The target, a hydrogen peroxide-inducible activator from Bacillota (possibly one domain of it): MEIYQLKYVLTVAKHQNFSRAAAEVCVTPSSLSQQIKKLEDELGIILFGRTTRSVHLTPAGIEFVENAKKIMQNIDGINTAMQKYVIGESGQIFIGNTPALGAYSITSLIAEFQKTYPKISLDFHEAECFDLYPLLYSGKIDVAFLTAFNKYKPGKIPLESYPLVNDEIVLITSTSHPFAARGAIDLREAAQEMFICFSRASGLFLDTLEACKRAGFEPKFGYNTQYTDTCLGLVAEGMGIAMLSARTIMAAPRKNIAIVRFTPKALRTLSVVFQKKRPSPVLSNFKNFFIHWIRDCRRPPLGQPESSLP

The starting minibinder: MSIEDFFLNDVDLYVLAMFAEAWLKYFGGYSKADIDRAIDILAEEFGPDYADDLELVRRYFYRR

Computed backbone of the complex, before any changes:
């Protein structure tokens, strides 16, 4: 039984389709099928049932897939464990980040690290804050850049968090909205407004709920979107208001949108987050670079909002 | 019924539901077995004080 055969089975199980799975693992469908049949013959069992219309797991296949996932995790664990014996000048770091990372100027800091360690490969995985947690816990990523839920971190989760950059949550409205002329409001004034929200998996959606709760009301959500550009378009047309990172809106200003500050202020912090376990030499160099920057560096100032008044 | 419709009035329940959904996405499935596995992980991580809340989250995902 070969490790690549486990990957083939897992990929067919994911797609329920040999042709799609073969494309993902860069082999022909006939080669993929032959390797899975070879594995089935070796084990003396059938892992996939086939009809004229579909491919699905047998009961043995389901149990095989559960165990194969654990085996692949342990193989990843060996690679991680061996990194502590490397000098730390070459290797690979898997970085998890939210879509907004560029707005925090952290990419420039990562580029400086890369100049110091040009033989280290950096691999970025973009996801929403909540979705990054299982990836970090399982070791699929080595480090995450997160803006939310430090207070929801369980006491038994083996994670370390280092604050990098502070940010402010602001309202965005159309330039025609009455709040646009105000520059700043008491957030309670927005209690009757229709809020446009981002993905529920985002830290920004949670920040919106908490800010409104602190101001004494529950927000009314009219639209959900996965994308900042869609949110900005709806706000610009007067379909609702939204909360957004001040750094995000200032990094990509848009006509017909006003930035409105509010009280009580909603603040958040971008942090770099690691597993608490002993890092590899490669990851240790990355971690120490950020710790040094935090201790001795200039933090980027919070950006100013786009002018909401002439 | 969406997660925010069901849990909006309790931010802690909402957060637990979002962690559970993140685990379900990671597992690649939403079966009752996947849900139970996600809840078991969260019960270990959050401890017994959240057991009643996690049971509400389990039942929510069972109904979907």
């Amino acid at each position: 039984m070969e490790i690549y055969q486990l990957k083939y089975v897992l990929t067919v199980a994911k797609h329920q389709n040999f042709s799609r799975a073969a494309a993902e693992v860069c082999v022909t469908p006939s080669s993929l099928s032959q390797q899975i049949k070879k594995l089935e013959d070796e084990l003396g069992i059938i892992l996939f049932g086939r009809t004229t219309r579909s491919v699905h797991l047998t009961p043995a296949g389901i149990e095989f897939v559960e165990n194969a996932k654990k085996i692949m995790q342990n193989i990843d664990g060996i690679n991680t464990a061996m990194q502590k014996y490397v000098i730390g000048e070459s290797g690979q770091i898997f970085i998890g980040n939210t879509p907004a990372l560029g707005a925090y100027s952290i990419t420039s800091l990562i580029a400086e690290f890369q100049k110091t360690y040009p033989k280290i490969s950096l691999d970025f995985h973009e996801a929403e804050c909540f979705d990054l947690y299982p990836l970090l816990y399982s070791g699929k990523i080595d480090v995450a850049f997160l803006t939310a839920f430090n207070k929801y971190k369980p006491g038994k989760i083996p994670l370390e968090s280092y604050p990098l950059v502070n940010d402010e949550i602001v309202l965005i409205t159309s330039t025609s909205h009455p709040f646009a002329a105000r520059g700043a409001i008491d957030l309670r004034e927005a209690a009757q407004e229709m809020f446009i929200c981002f993905s529920r998996a985002s830290g920004l959606f949670l920040d919106t709920l908490e800010a409104c709760k602190r101001a004494g009301f529950e927000p009314k959500f009219g639209y959900n979107t996965q994308y900042t550009d869609t949110c900005l378009g709806l706000v610009a047309e007067g379909m609702g208001i939204a909360m957004l990172s001040a750094r995000t809106i200032m990094a990509a200003p848009r006509k017909n949108i006003a930035i409105v500050r509010f009280t009580p202020k909603a603040l958040r912090t971008l942090s770099v987050v690691f597993q608490k376990k002993r890092p590899s030499p490669v990851l240790s160099n990355f971690k120490n670079f950020f710790i040094h920057w935090i201790r001795d560096c200039r933090r980027p100032p919070l950006g100013q909002p786009e002018s909401s008044l002439p | 019924m969406s997660i925010e419709d069901f849990f909006l009035n309790d931010v802690d329940l909402y957060v637990l539901a979002m962690f559970a959904e993140a685990w379900l996405k990671y597992f690649g499935g939403y079966s009752k077995a996947d849900i139970d596995r996600a809840i078991d992980i969260l019960a270990e991580e959050f401890g017994p004080d959240y057991a009643d809340d996690l049971e509400l989250v389990r039942r929510y995902f069972y109904r979907r």

The site had two main patches. Binder helix 2 lay across target Phe130, Tyr133, Pro134 and Tyr137, with Asp131 alongside, while helix 1 and the following loop met target Arg200, Phe205 and Leu209. The binder ended at residue 64, so all higher numbers below belong to the target. Structures and outcomes alike were computed, not measured, with each binding effect taken from a prediction model's assessment of the interface.

## Variant 1: position 19

The first replacement was phenylalanine 19 to asparagine, in helix 2, where the ring had rested against target Phe130 and Tyr133. The modelled interaction got far weaker, and the starting design remained the incumbent. The binder could no longer be placed reliably, probably because a small polar amide made a poor partner for two aromatic rings.

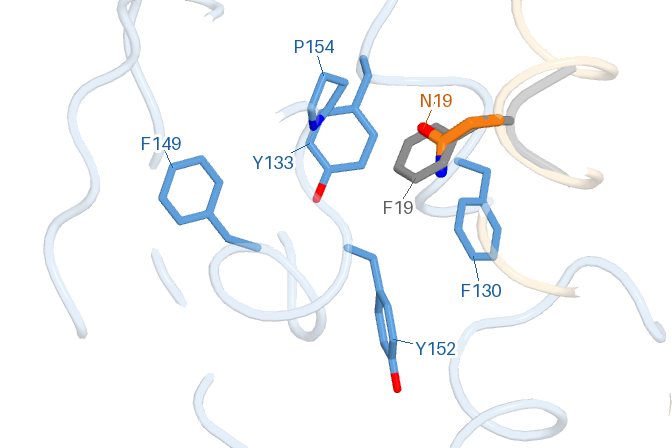
Phenylalanine 19 to asparagine near target Phe130 and Tyr133, with the old side chain gray, the new one orange and target residues blue. Each close-up shows one of several predicted models, with close polar atoms joined by dashes; the discussion ignores those that don't recur across predictions.

## Variant 2: positions 18, 25 and 45

This variant combined methionine 18 to glutamine, lysine 25 to arginine and glutamate 45 to alanine. Met18 had touched target Phe130, Arg200 and Ala201, and Lys25 had paired with Asp131. Glu45, in helix 3, had hydrogen-bonded to Tyr133 and lain against Pro154 and Ile157.

The modelled interaction got stronger, and all three were carried forward. Gln18 kept Phe130, Arg25 kept the salt bridge, Ala45 touched only Ile157, and binder Ala22 gained contact with Asp131. Arginine may have engaged the carboxylate better, or alanine may have avoided a partly buried charge, but no replacement was isolated.

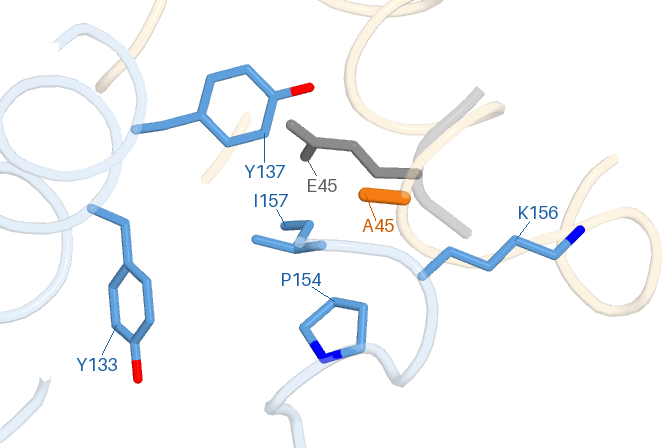
Glutamate 45 to alanine, beside target Tyr133, Pro154 and Ile157.

## Variant 3: positions 4, 12 and 26

Next came glutamate 4 to glutamine, aspartate 12 to glutamate and tyrosine 26 to phenylalanine. Glu4 had formed a salt bridge with target Arg200 and touched Phe205, while Asp12 had grazed Tyr152. Tyr26 had nestled among Pro134, Leu135, Ser138 and Lys140, hydrogen-bonding to Ser138.

The modelled interaction was about unchanged, so the incumbent stayed. Gln4 hydrogen-bonded to Arg200 and touched Phe205 and Phe221, Glu12 had no lasting partner, and Phe26 kept the packing without the hydrogen bond. Binder Leu8 also reached Glu218. Small gains and losses may have cancelled.

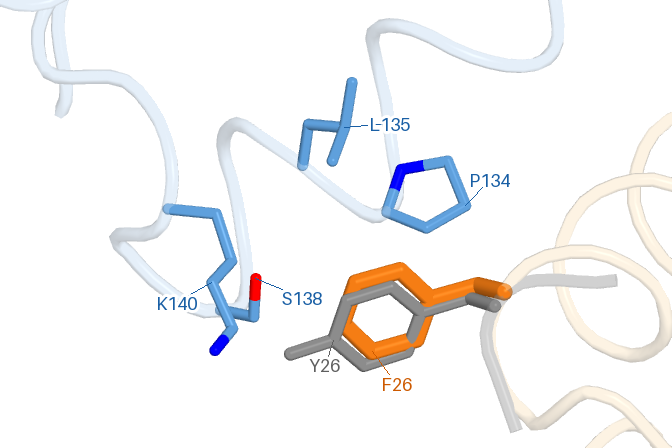
Tyrosine 26 to phenylalanine, among target Pro134, Leu135, Ser138 and Lys140.

## Variant 4: position 19

Phenylalanine 19 to leucine again replaced the ring facing target Phe130 and Tyr133. This strengthened the modelled interaction, and Leu19 joined the incumbent. It held both partners and added Phe149. Binder Phe46 took over from Ala45 against Ile157, and Val15 lost Leu206. Taken with the asparagine result, this suggested that the position needed a hydrophobic side chain, and that a branched one fitted better than a flat ring.

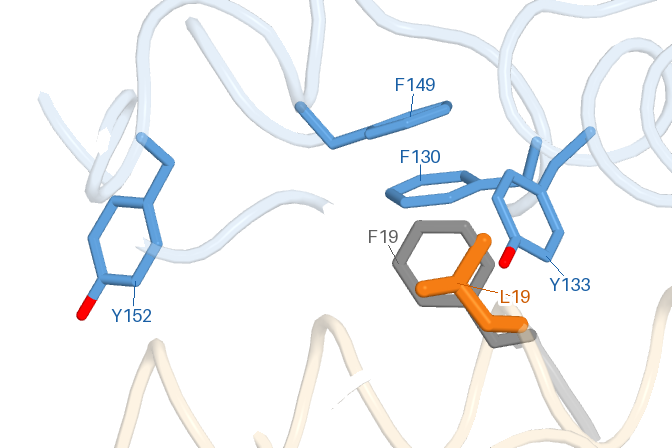
Phenylalanine 19 to leucine, with target Phe130, Tyr133 and Phe149.

## Variant 5: position 26

Tyrosine 26 to phenylalanine was now made alone, removing the hydroxyl from the ring beside target Ser138. The modelled interaction got weaker, and tyrosine stayed. The ring kept its neighbours but lost the hydrogen bond, the likeliest cost. Elsewhere, binder Leu19 lost Phe149 and Val15 regained Leu206.

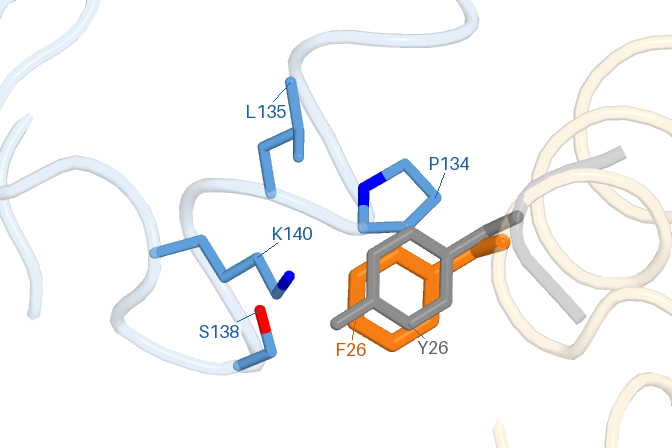
Tyrosine 26 to phenylalanine, next to target Pro134, Ser138 and Lys140.

## Variant 6: positions 46, 49 and 50

Helix 3 and the following loop received phenylalanine 46 to arginine, aspartate 49 to glutamate and tyrosine 50 to lysine. Phe46 had leaned on target Ile157, Asp49 had paired with Lys156, and Tyr50 had brushed Lys153 and Lys156.

The modelled interaction became much weaker, and none was kept. No dependable binding arrangement emerged. Plausibly, the new positive charges were unwelcome beside the target's lysines, and Ile157 lost a hydrophobic partner.

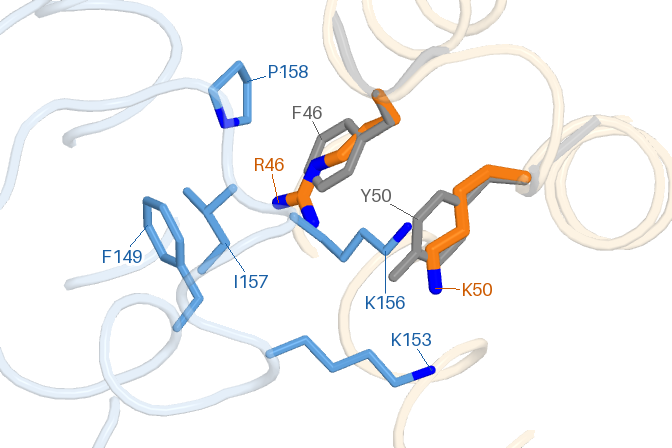
Phenylalanine 46 to arginine and tyrosine 50 to lysine, overlaid on the earlier pose near target Lys153, Lys156 and Ile157.

## Variant 7: position 25

Arginine 25 to isoleucine replaced the salt-bridge partner of target Asp131. The result was a far weaker modelled interaction, so Arg25 stayed. The binder's placement became uncertain. Lysine and arginine had both reached the aspartate, so the position apparently needed a long, positive side chain, and isoleucine offered neither reach nor charge.

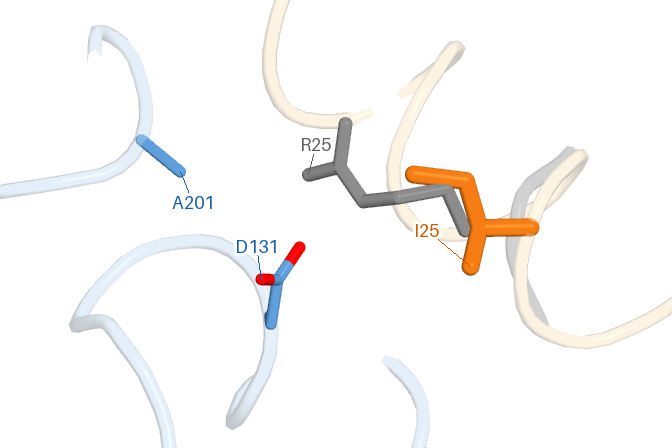
Arginine 25 to isoleucine, with target Asp131 and Ala201.

## Variant 8: positions 23, 34 and 62

Tryptophan 23 to phenylalanine came with aspartate 34 to asparagine and tyrosine 62 to arginine. Trp23 had covered target Tyr133, Pro134 and Tyr137. The other two, in helices 3 and 4, had made no consistent target contact.

The modelled interaction grew stronger, making this the incumbent. Phe23 covered the same residues, while Asn34 and Arg62 stayed off the interface. The smaller ring may have fitted more easily, or the shift in charge may have helped; the contacts did not explain the gain.

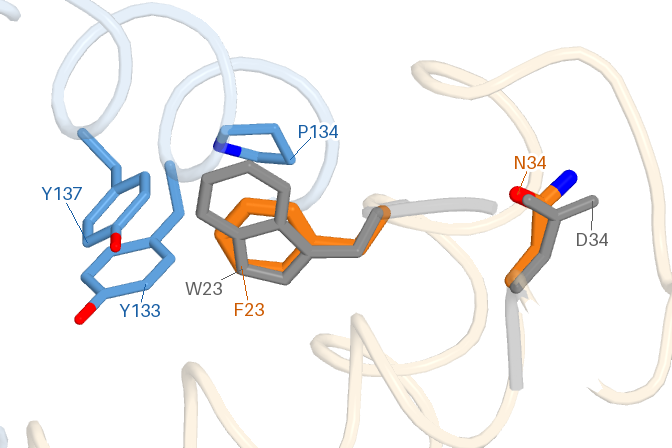
Tryptophan 23 to phenylalanine and aspartate 34 to asparagine, with target Tyr133, Pro134 and Tyr137.

## Variant 9: positions 14, 18 and 22

Helix 2 received tyrosine 14 to serine, glutamine 18 to leucine and alanine 22 to leucine. In the incumbent, Tyr14 lay on target Leu206 and Leu209, Gln18 touched Phe130 and hydrogen-bonded to the Arg200 backbone, and Ala22 sat against Phe130 and Pro134.

The modelled interaction weakened sharply, and the variant was dropped without a trustworthy pose to inspect. Lost packing at 14, a missing hydrogen bond at 18 and crowding at 22 were all possible causes.

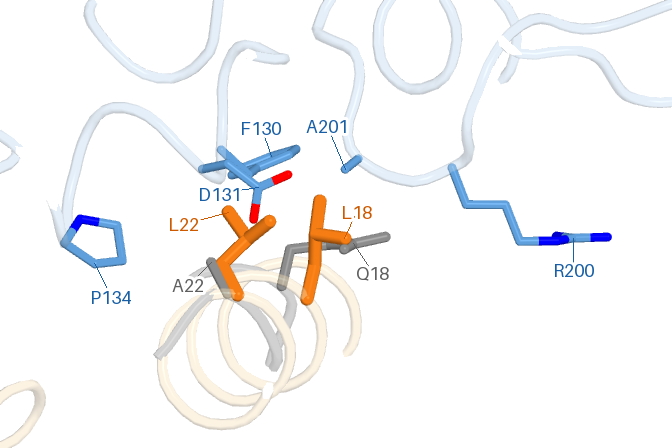
Alanine 22 to leucine and glutamine 18 to leucine, overlaid on the earlier pose near target Phe130, Pro134 and Arg200.

## Variant 10: positions 11, 25 and 26

The replacements were valine 11 to isoleucine, arginine 25 to lysine and tyrosine 26 to phenylalanine. Val11 had touched target Tyr152, Arg25 had paired with Asp131, and Tyr26 had bonded to Ser138.

Together they made the modelled interaction far weaker, and the incumbent stood. Ile11 added Leu209, Glu210 and Lys213, and Lys25 kept the salt bridge. However, the Ser138 bond disappeared, as did Gln18's bond to Arg200 and Ala22's contact with Phe130. Helix 2 may have sat less snugly despite the extra packing.

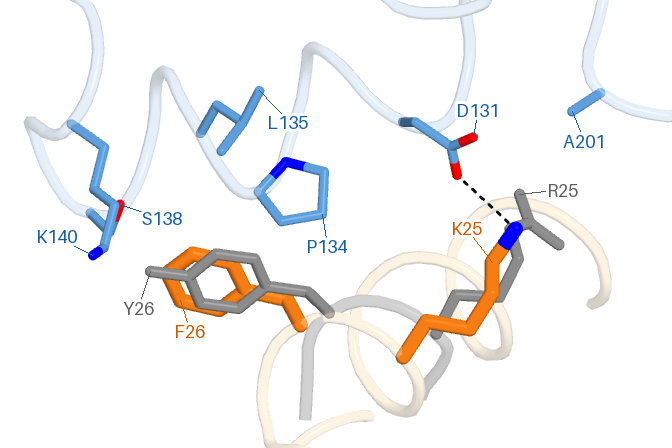
Tyrosine 26 to phenylalanine and arginine 25 to lysine, near target Asp131, Pro134 and Ser138.

## Variant 11: positions 8, 22 and 23

This variant carried leucine 8 to valine, alanine 22 to leucine and phenylalanine 23 to tyrosine. Leu8, in the loop, had touched target Leu209 and Glu218, with a backbone hydrogen bond to Lys213. Ala22 had faced Phe130 and Pro134, and Phe23 had covered Tyr133, Pro134 and Tyr137.

The modelled interaction got much weaker, and nothing was retained. No convincing complex was predicted. Both Leu22 variants behaved this way, hinting at limited room there, although each included other replacements.

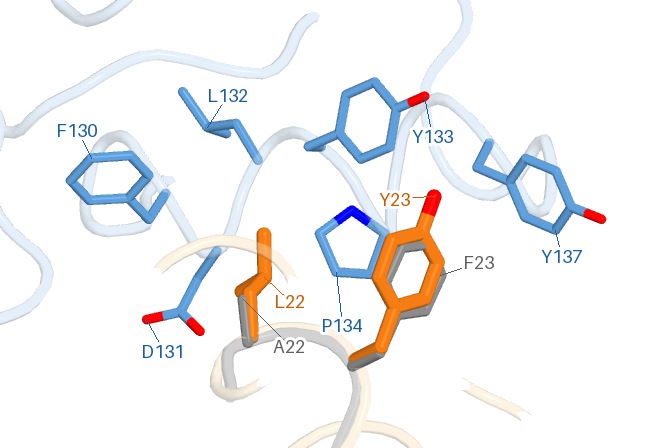
Alanine 22 to leucine and phenylalanine 23 to tyrosine, overlaid on the earlier pose near target Phe130, Pro134 and Tyr137.

## Variant 12: positions 4, 8 and 23

Glutamate 4 to valine accompanied leucine 8 to lysine and phenylalanine 23 to methionine. Glu4 had paired with target Arg200, Leu8 had met Leu209, Lys213 and Glu218, and Phe23 had covered the patch around Pro134.

A far weaker modelled interaction left the incumbent in place. Val4 touched Phe205 and Leu209 but lost Arg200. Lys8 formed a salt bridge with Glu218 while losing Leu209 and Lys213, and Met23 kept the ring's partners. The new charge pair apparently could not offset what was given up.

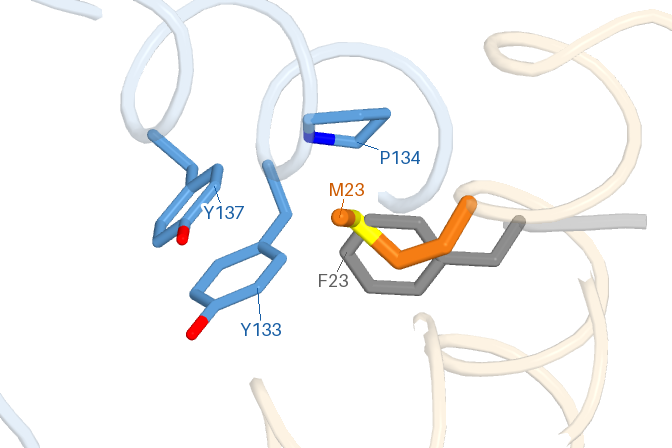
Phenylalanine 23 to methionine, against target Tyr133, Pro134 and Tyr137.

## Variant 13: positions 8, 11 and 26

Leucine 8 to glycine was combined with valine 11 to isoleucine and tyrosine 26 to phenylalanine. Leu8 had rested on target Leu209 and Glu218, Val11 on Tyr152, and Tyr26 beside its hydrogen-bond partner Ser138.

The modelled interaction held about level, and the incumbent remained. Gly8 made no persistent contact, Ile11 added Leu206 and Glu210, and Phe26 packed without the hydrogen bond. Leu8 thus seemed dispensable here. Variant 10 had shared Ile11 and Phe26, which cast suspicion on its Lys25, though Gly8 might instead have compensated in this one.

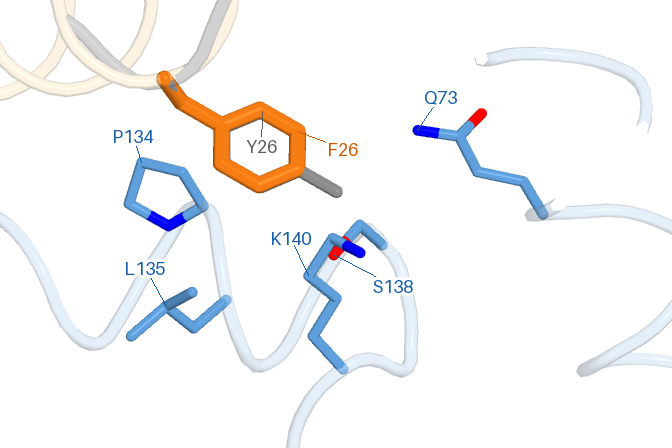
Tyrosine 26 to phenylalanine, with the old binder overlaid on the new pose near target Pro134, Ser138 and Lys140.

## Variant 14: positions 4, 12 and 22

Here the replacements were glutamate 4 to phenylalanine, aspartate 12 to lysine and alanine 22 to arginine. Glu4 and Asp12 had formed salt bridges with target Arg200 and Lys153 respectively, and Ala22 had touched Phe130 and Pro134.

The modelled interaction weakened greatly, and all were discarded. Phe4 lay against Arg200, Phe205 and Phe221, Lys12 found no stable partner, and Arg22 paired with Asp131. Binder Asn9 lost Lys213, Tyr14 lost Leu209, and Phe23 lost Tyr133. Removing both acids may have been costly, and arginine's bulk may have displaced the helix.

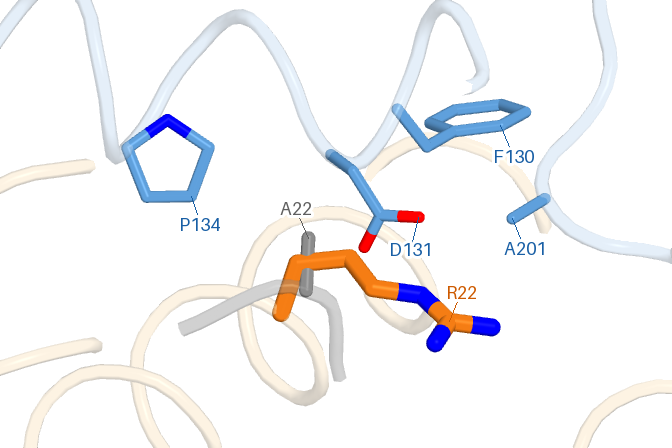
Alanine 22 to arginine, beside target Phe130, Asp131 and Pro134.

## Variant 15: positions 8, 9 and 14

This variant joined leucine 8 to methionine, asparagine 9 to isoleucine and tyrosine 14 to histidine in one design. Both loop residues had made backbone hydrogen bonds to target Lys213, and Tyr14 had covered Leu206 and Leu209.

The modelled interaction came out far weaker, so the incumbent stayed. Met8 and Ile9 only skimmed the target, His14 touched Phe205 and Leu209, and binder Tyr26 lost Lys140. The loop had probably loosened, and the more polar histidine may have suited the leucines less.

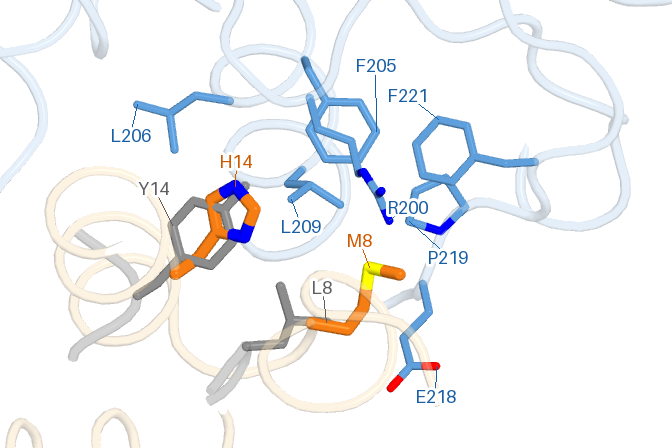
Tyrosine 14 to histidine and leucine 8 to methionine, near target Phe205, Leu206, Leu209 and Glu218.

## Variant 16: positions 4, 12 and 18

Glutamate 4 to tyrosine came with aspartate 12 to tryptophan and glutamine 18 to leucine. The acids had paired with target Arg200 and Lys153, and Gln18 had bonded to the Arg200 backbone.

The modelled interaction got much weaker, and none was adopted. Tyr4 touched Leu209, which binder Leu8 lost, while Trp12 lay against Lys153 and Leu18 against Phe130. Packing alone seemed a poor substitute for the salt bridges and hydrogen bond.

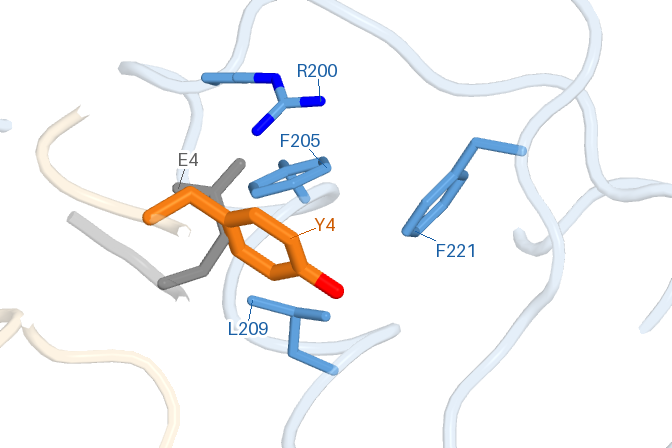
Glutamate 4 to tyrosine, with target Arg200, Phe205 and Leu209.

## The resulting design

The best design was variant 8, whose modelled interaction was far stronger than the start's. It carried Gln18, Leu19, Phe23, Arg25, Asn34, Ala45 and Arg62, and its interface was predicted with confidence.

Its sequence: MSIEDFFLNDVDLYVLAQLAEAFLRYFGGYSKANIDRAIDILAEAFGPDYADDLELVRRYFRRR

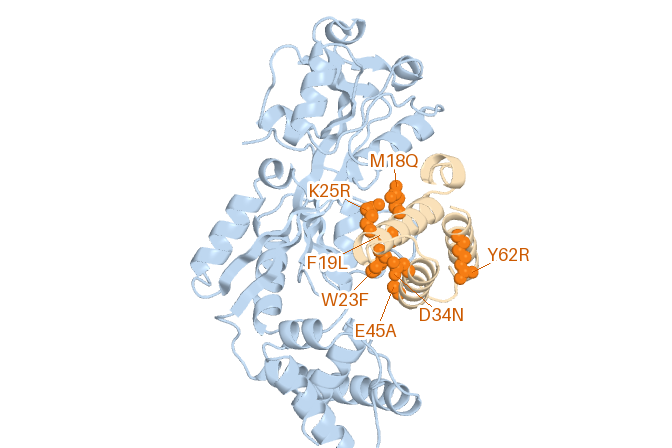
The whole final complex, with the target pale blue, the binder pale orange and side chains differing from the start as orange spheres.

The predictions favored a binder whose helix 2 carried the interface. Single replacements gave the clearest evidence: a hydrophobic leucine at 19 against target Phe130 and Tyr133, a long positive side chain at 25 for Asp131, and tyrosine at 26 for Ser138, although some combinations tolerated phenylalanine there.

Less directly, they favored a small Ala22, aromatic Tyr14 and Phe23, a hydrogen-bonding Gln18 and a hydrophobic Phe46. At the edges they favored an acid or amide at 4 for target Arg200, and an acid at 12 near Lys153. The things to avoid, by these predictions, were a small polar residue at 19, a hydrophobic one at 25 and, more tentatively, bulk at 22, hydrophobic replacements for the edge acids and positive charges facing target Lys153 and Lys156.